# Reading a nanobody interface, one mutant at a time

The starting design is a 125-residue nanobody seated against helices, strands and loops of a bacterial polymerase nucleotidyl transferase domain-containing protein. Every structure and binding effect here is computed; none is measured.

Target: MNIEELKPQIIERLKFLQPDKIILFGSYAYGTPTKESDIDLFLIKNSNIENIRELKVQAKLKLRDLISKYKIGFDILISSEDFVNSREDYFYKIDILQNGKVIYE

Starting binder: EVQLVESGGGVVQPGGSLRLSCAASGFKFYRYDMSWVRQAPGKGPEWVSSIAGGGGKTLYADSVKGRFTISRDNSKNTLYLQMNSLRPEDTALYYCARDEHFFGYSHNPDYFDHSSQGTLVTVSS

This is the structural model for those sequences.
């Protein structure tokens, strides 16, 4: 499975959520993915973020054909840019902001 | 599968102490903020405390400040709540929850995507 082939397909399916950015992180961005690895996506969304749980459900439903075709899982995190930029912990500063790969903006 | 399993509840006299634990599995624990929530009999859920994924920032409800301490050990995937100077009004079902990345700005339990079943803490003479 080639992550570069998947990126445009992921972007096409997630545009309906009107994210401001999509960031690929984790093993598919800067590690060594295994067969058990999920594709880790962080969606920056600065408006209409009142129900993150529902947004995540909608995102996974739009990705369901890719899940089936490639036998992979997705982990999807969603938050505002202001929230992410306010964080000082390793995950936000290093894994997301420093090492994450912006695949859509 | 995300799992949160809590322990440490029980019966204690006023002024006593208890330490609650919450073992996490099925997800990358360090990526997530965590919270403790309690529900007294016949009441709605009440947010108690939250801790950032890295462990460096903590928040407390006014009702527990100075008495309760939240902590986490990311190497053991475990969340803790040290409860000191317990009062009868602390009697409740206590459960741990994974935060939807709204750390400290929402006390509404609807922003927690997964929670444990709960452990009963009873403070009585």
């Amino acid at each position: 499975m080639n992550i570069e082939e998947l990126k445009p397909q992921i972007i096409e399916r997630l545009k309906f959520l009107q994210p401001d950015k999509i960031i690929l992180f984790g093993s598919y961005a800067y590690g060594t993915p295994t067969k058990e690895s999920d594709i880790d996506l962080f969606l920056i969304k600065n408006s209409n973020i009142e129900n993150i749980r529902e947004l995540k459900v909608q995102a996974k439903l739009k990705l369901r054909d890719l899940i089936s075709k490639y036998k992979i899982g997705f982990d999807i995190l969603i938050s505002s840019e202001d929230f992410v930029n306010s964080r000082e912990d390793y995950f936000y500063k290093i894994d997301i902001l420093q090492n994450g790969k912006v695949i859509y903006e | 599968e995300v799992q949160l399993v809590e322990s440490g509840g029980g019966v204690v006299q006023p002024g006593g102490s208890l330490r609650l634990s919450c073992a996490a599995s099925g997800f990358k624990f360090y990526r997530y903020d965590m919270s403790w929530v309690r529900q007294a009999p016949g009441k709605g859920p009440e947010w108690v405390s939250s801790i950032a994924g890295g462990g460096g920032k903590t928040l407390y409800a006014d009702s527990v400040k100075g008495r309760f301490t939240i902590s986490r050990d990311n190497s053991k995937n475990t969340l803790y709540l040290q409860m000191n100077s317990l009062r009868p009004e602390d009697t409740a079902l206590y459960y741990c929850a994974r935060d939807e990345h709204f750390f400290g700005y929402s006390h509404n339990p609807d922003y927690f995507d997964h929670s444990s079943q709960g452990t009963l803490v009873t403070v009585s003479s």

Numbering runs sequentially along each chain, without an antibody scheme. The binder's Y30, R31 and Y32 rest against target F91, F25 and L77, while its H101, F102 and F103 cover target I52, L77 and F83. Salt bridges link binder R31, D33 and E100 to target D40, R87 and K56, respectively.

Each mutant makes substitutions in the running best binder and is compared with it.

## 1. G56D

Binder G56 has no steady target contact. Judge G56D: does binding drop?

Prediction: No, it climbs, and this becomes the running best. D56 sits near the target's like-charged E88 and D89, which does not explain the gain. Elsewhere, binder Y105 reaches target I49, and binder H101 replaces F102 against target I52.

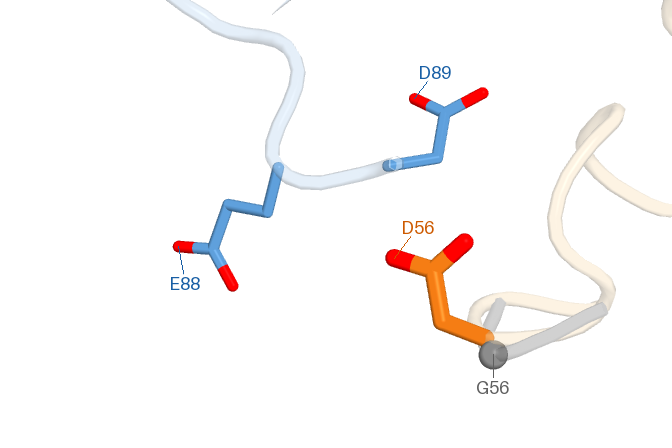
G56D near target E88 and D89, with the old residue gray, the new orange and the target blue. Only one of the repeated predictions is pictured each time, with dashes for its possible hydrogen bonds; the text goes by what most predictions agree on, which may be fewer bonds.

## 2. E100M and F112Y

Binder E100 pairs with target K56 and makes a backbone hydrogen bond to target Y92; binder F112 makes one to target R53. Could E100M with F112Y tighten the hold?

Prediction: Yes, the hold tightens, and both carry forward. M100 lies against target I52 and R53, while Y112 keeps the backbone bond. Flexible, nonpolar methionine may suit isoleucine and arginine's hydrocarbon stem, but neither substitution is tested alone.

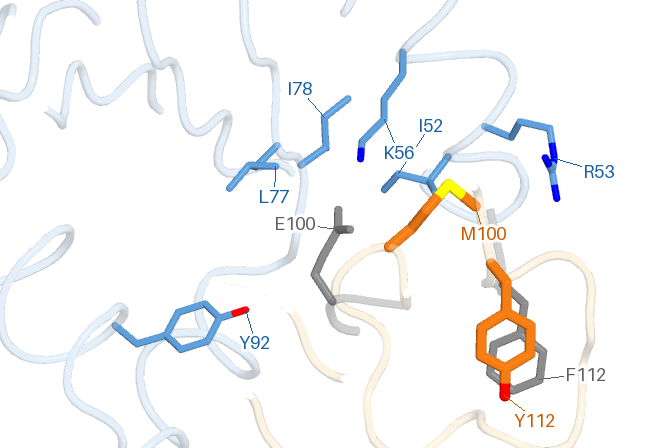
E100M and F112Y with target I52, R53, K56 and Y92.

## 3. R31Y and D110W

Binder R31 touches target F25 and F91 and pairs with target D40; binder D110 grazes target R53. Would R31Y with D110W hurt the grip?

Prediction: Yes, it would weaken greatly. Y31 keeps the aromatic contacts and hydrogen-bonds to D40, while W110 meets target N51 and R53. Losing arginine's charge may matter, although binder K28 now pairs with target D40 and D75.

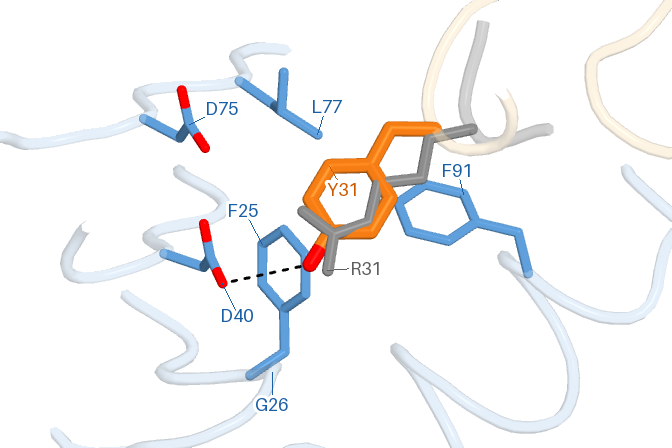
R31Y among target F25, D40, D75 and F91.

## 4. D33L and G53A

Binder D33 pairs with target R87 near target D89, and binder G53 brushes both. Would D33L with G53A be worth keeping?

Prediction: No, binding declines sharply, and the binder cannot be reliably placed. Leucine cannot form the salt bridge, and alanine may crowd the loop; either could be responsible.

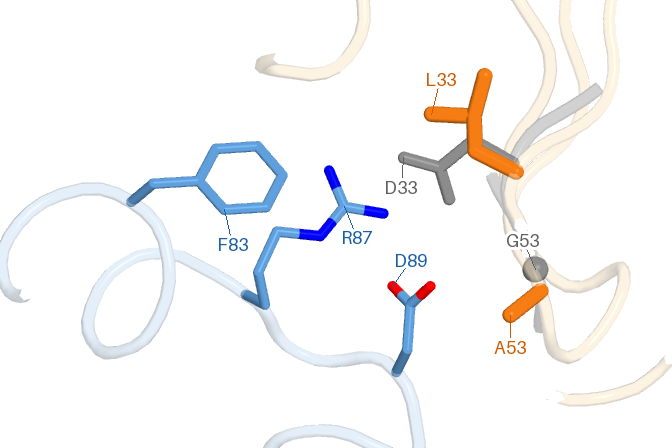
D33L and G53A beside target F83, R87 and D89.

## 5. R31K and D56A

Binder R31 engages target F25, F91 and D40, while binder D56 lies near target D89. Judge R31K with D56A: does binding drop?

Prediction: Yes, steeply, leaving no trustworthy arrangement. Lysine keeps the charge but lacks arginine's flat, multiply hydrogen-bonding tip. That may matter here, though D56A could share the blame.

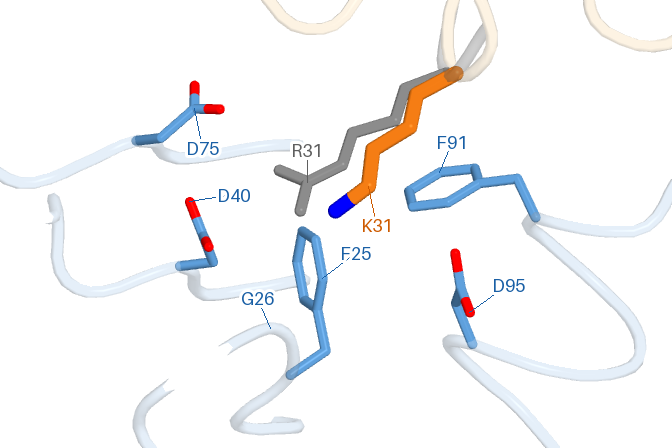
R31K overlaid on the earlier pose, with target F25, D40 and F91.

## 6. D56G and H107Y

Binder D56 neighbours the target's acidic D89, and binder H107 has no lasting contact. Could D56G with H107Y give a tighter hold?

Prediction: Yes, a tighter hold, making this the running best. Neither new residue steadily touches the target, but binder G53 gains a backbone hydrogen bond to D89, and binder H101 reaches target E50. Relieved repulsion is a tempting explanation, yet adding that same aspartate helps in mutant 1, so the cause remains unclear.

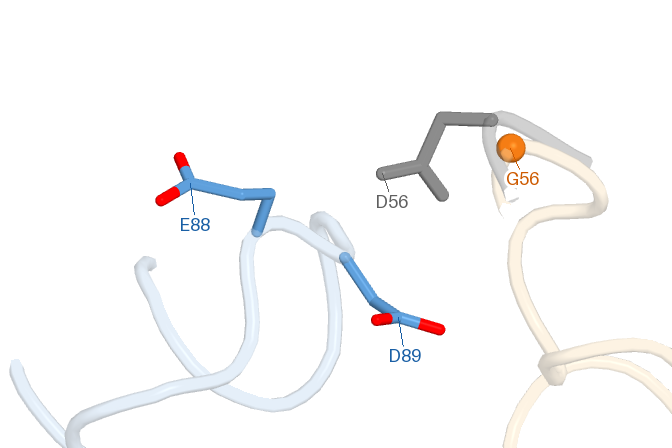
D56G near target E88 and D89.

## 7. H101E

Binder H101 rests against target E50 and I52 and hydrogen-bonds to the latter's backbone. Would H101E hurt the grip?

Prediction: Yes, severely, and no dependable complex emerges. Glutamate probably brings unwelcome charge toward E50, and its side chain cannot donate a hydrogen bond as histidine can.

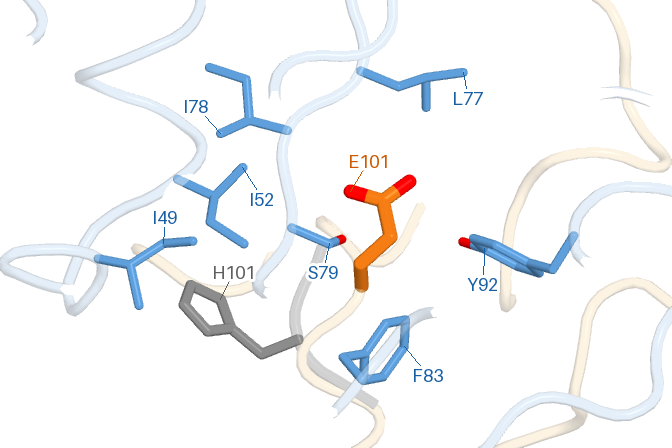
H101E overlaid on the earlier pose, with target I49, I52 and F83.

## 8. Y32L

Binder Y32 hydrogen-bonds to target D75 and leans on target L77. Is Y32L worth adopting?

Prediction: No, binding falls greatly, and the binder's placement becomes uncertain. Leucine is nonpolar throughout, whereas this spot seems to need both tyrosine's ring for L77 and its hydroxyl for D75.

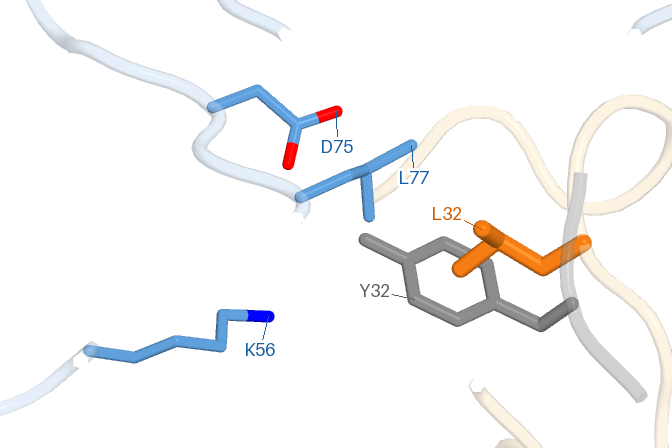
Y32L with target K56, D75 and L77.

## 9. M100W and F102Y

Binder M100 contacts target I52 and K56; binder F102 contacts target F83. Judge M100W with F102Y: does binding drop?

Prediction: Yes, by a large margin. W100 adds target R53, while Y102 leaves F83 to touch target I52 and hydrogen-bond to target I49's backbone. Binder G53 and G54 lose their bonds to target D89, suggesting that the extra bulk shifts the binder.

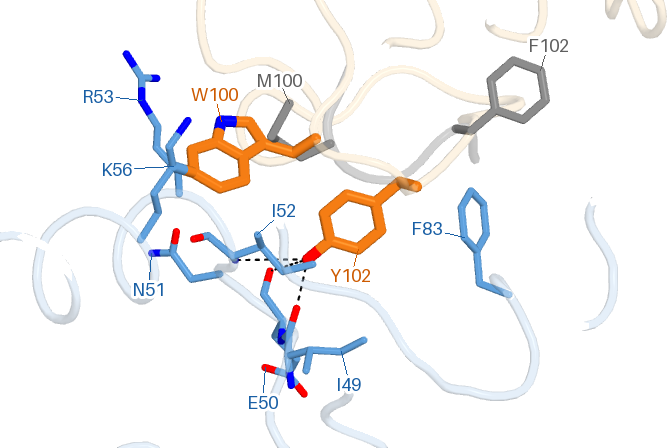
M100W and F102Y among target I49, I52, R53, K56 and F83.

## 10. R98S and Y112W

Binder R98 sits near the target's like-charged K56, and binder Y112 skims target R53. Could R98S with Y112W tighten the hold?

Prediction: No, it becomes far looser. S98 has no steady contact, and W112 makes a backbone bond to R53. Binder Y30, Y32 and G53 lose hydrogen bonds to target D95, D75 and D89, which may outweigh any relief from repulsion.

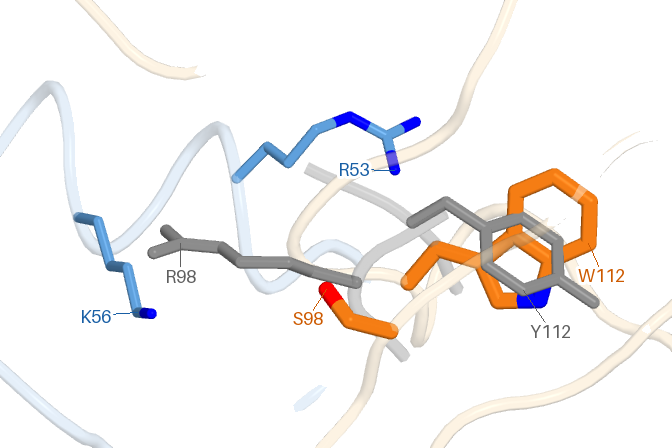
R98S and Y112W beside target R53 and K56.

## 11. H101Q and Y112F

Binder H101 touches target E50 and I52, while binder Y112 only brushes target R53. Would H101Q with Y112F hurt the grip?

Prediction: Yes, it would weaken. Q101 still touches I52 but loses E50 and the hydrogen bond to I52's backbone. F112 sits much as tyrosine does, so glutamine is the likelier cause, though it is not isolated.

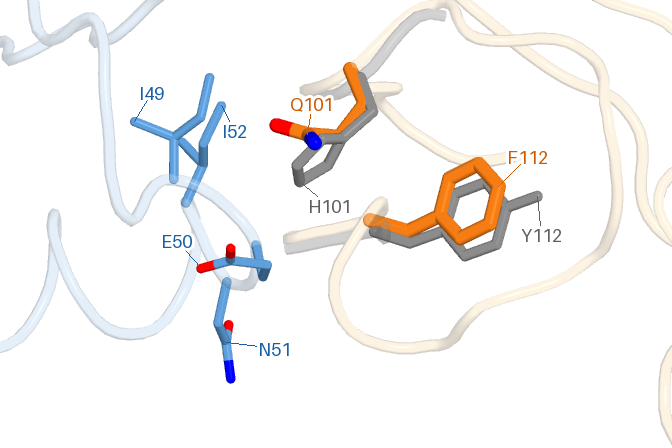
H101Q and Y112F with target I49, E50, N51 and I52.

## 12. R31M and D110W

Binder R31 now pairs with target D40 and D75 beside the aromatic rings. Binder D110 hydrogen-bonds to target N51 and pairs with target R53. Would R31M with D110W be worth keeping?

Prediction: No, binding declines heavily, with no credible placement. Neither replacement is charged, so the loss of salt bridges at both sites is a plausible reason.

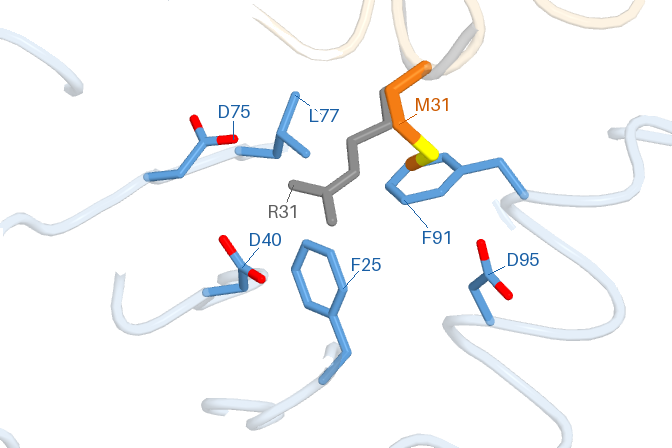
R31M overlaid on the earlier pose, with target F25, D40, D75 and F91.

## 13. D113T

Binder D113 lies against target R53 and forms a salt bridge with target K56. Judge D113T: does binding drop?

Prediction: Yes, drastically, and the complex is no longer well defined. Threonine is polar but neutral, suggesting that polarity alone cannot satisfy this basic patch.

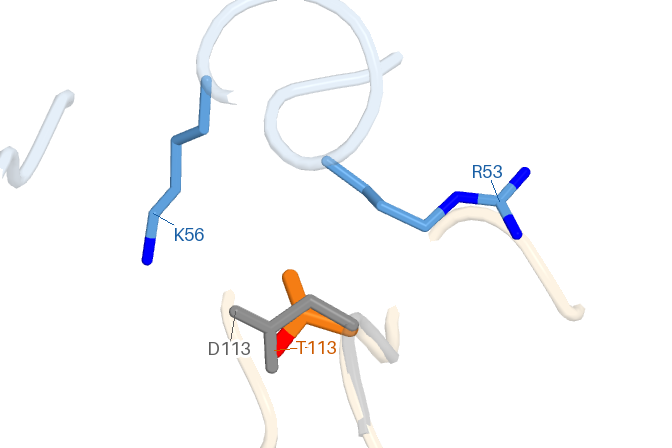
D113T overlaid on the earlier pose, with target R53 and K56.

## 14. D113L

Consider the same aspartate, against target R53 and K56. Could D113L give a tighter hold?

Prediction: No, a much looser one, again without a reliable placement. Leucine roughly shares aspartate's branched shape, so both replacements point toward a need for negative charge.

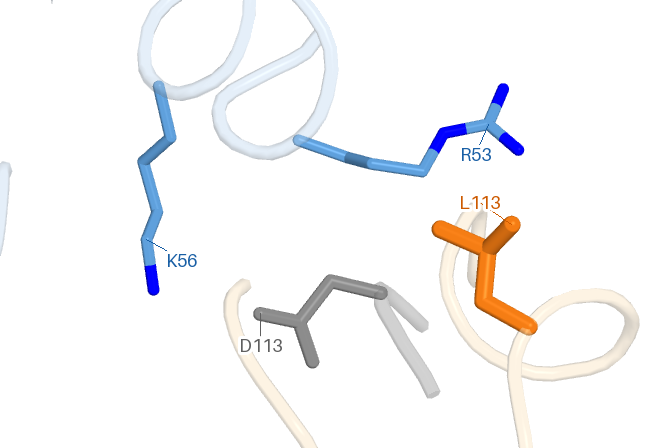
D113L overlaid on the earlier pose, with target R53 and K56.

## 15. H101F and F102H

Binder H101 meets target E50 and I52, and binder F102 meets target F83. Would swapping them, as H101F and F102H, hurt the grip?

Prediction: Yes, badly. F101 spreads over target I49, I52, S79 and F83, but H102 finds no steady partner, and binder Y30 loses target F91 and D95. The added nonpolar contact apparently cannot repay these losses.

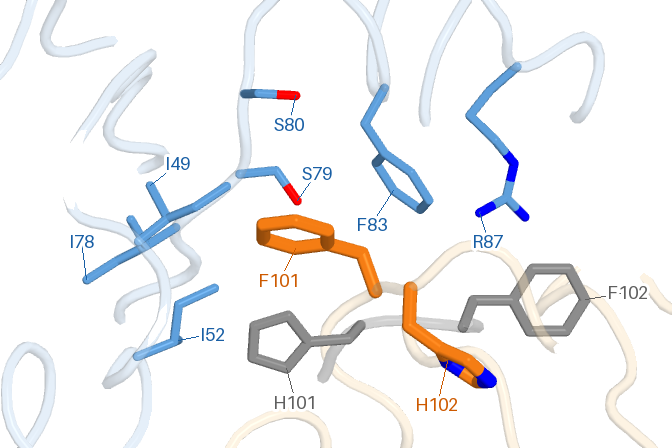
H101F and F102H among target I49, I52, S79 and F83.

## 16. F102S

Binder F102 sets its ring against target F83. Is F102S worth adopting?

Prediction: No, binding declines greatly. S102 scarcely reaches target I52 and F83, while binder H101 moves onto F83 and gives up its hydrogen bond to I52. The phenyl ring probably both covers the target and positions its neighbour.

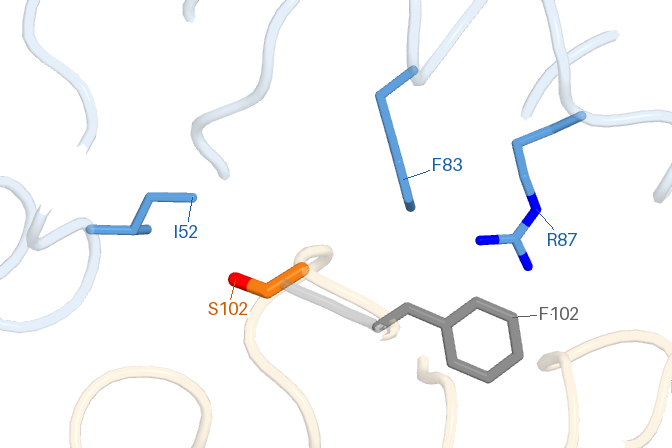
F102S beside target I52, F83 and R87.

## 17. R31F

Binder R31 touches target F25 and F91 and pairs with target D40 and D75. Judge R31F: does binding drop?

Prediction: Yes, sharply, with no convincing arrangement. Phenylalanine might suit the rings but offers the acids no charge. Every mutant replacing R31 fares poorly, consistent with a need for both a flat shape and a positive charge.

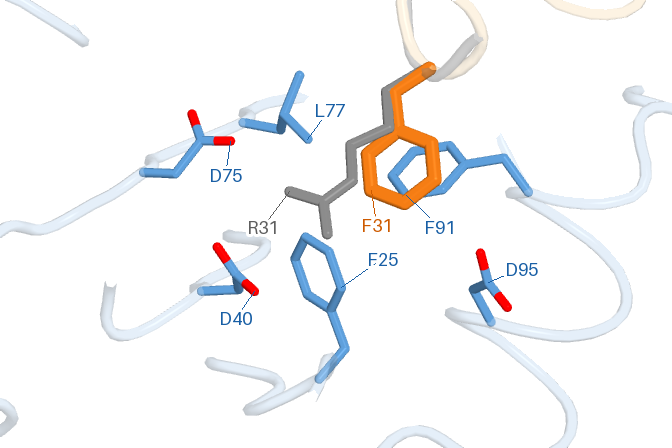
R31F overlaid on the earlier pose, with target F25, D40, D75 and F91.

## What the target wants

The overall best is mutant 6, predicted to bind far better than the start, with a confidently modelled interface. It carries E100M, H107Y and F112Y, with position 56 back to glycine.

Final binder: EVQLVESGGGVVQPGGSLRLSCAASGFKFYRYDMSWVRQAPGKGPEWVSSIAGGGGKTLYADSVKGRFTISRDNSKNTLYLQMNSLRPEDTALYYCARDMHFFGYSYNPDYYDHSSQGTLVTVSS

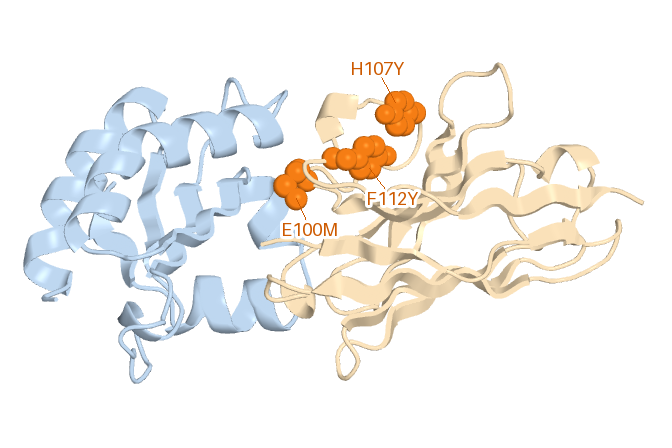
The final complex, with the target pale blue, the binder pale orange and side chains differing from the start as orange spheres.

The predictions favor matched charges: arginine at binder position 31 for target D40 and D75, and aspartate at binder position 113 for target K56. Binder aspartates 33 and 110, facing target R87 and R53, also appear useful, though they are only changed alongside other residues.

They also favor particular rings on the binder: tyrosine at 32 for target D75 and L77, histidine at 101 for target E50 and I52, and phenylalanine at 102 for target F83. Methionine at 100 and tyrosines at 107 and 112 belong to favored pairs, without individual credit.

The predictions argue against neutralizing the final design's salt bridges, placing an acid at 101 or shrinking 102. They also discourage buying local contact at the expense of the hydrogen bonds from binder Y30, Y32, G53 and G54.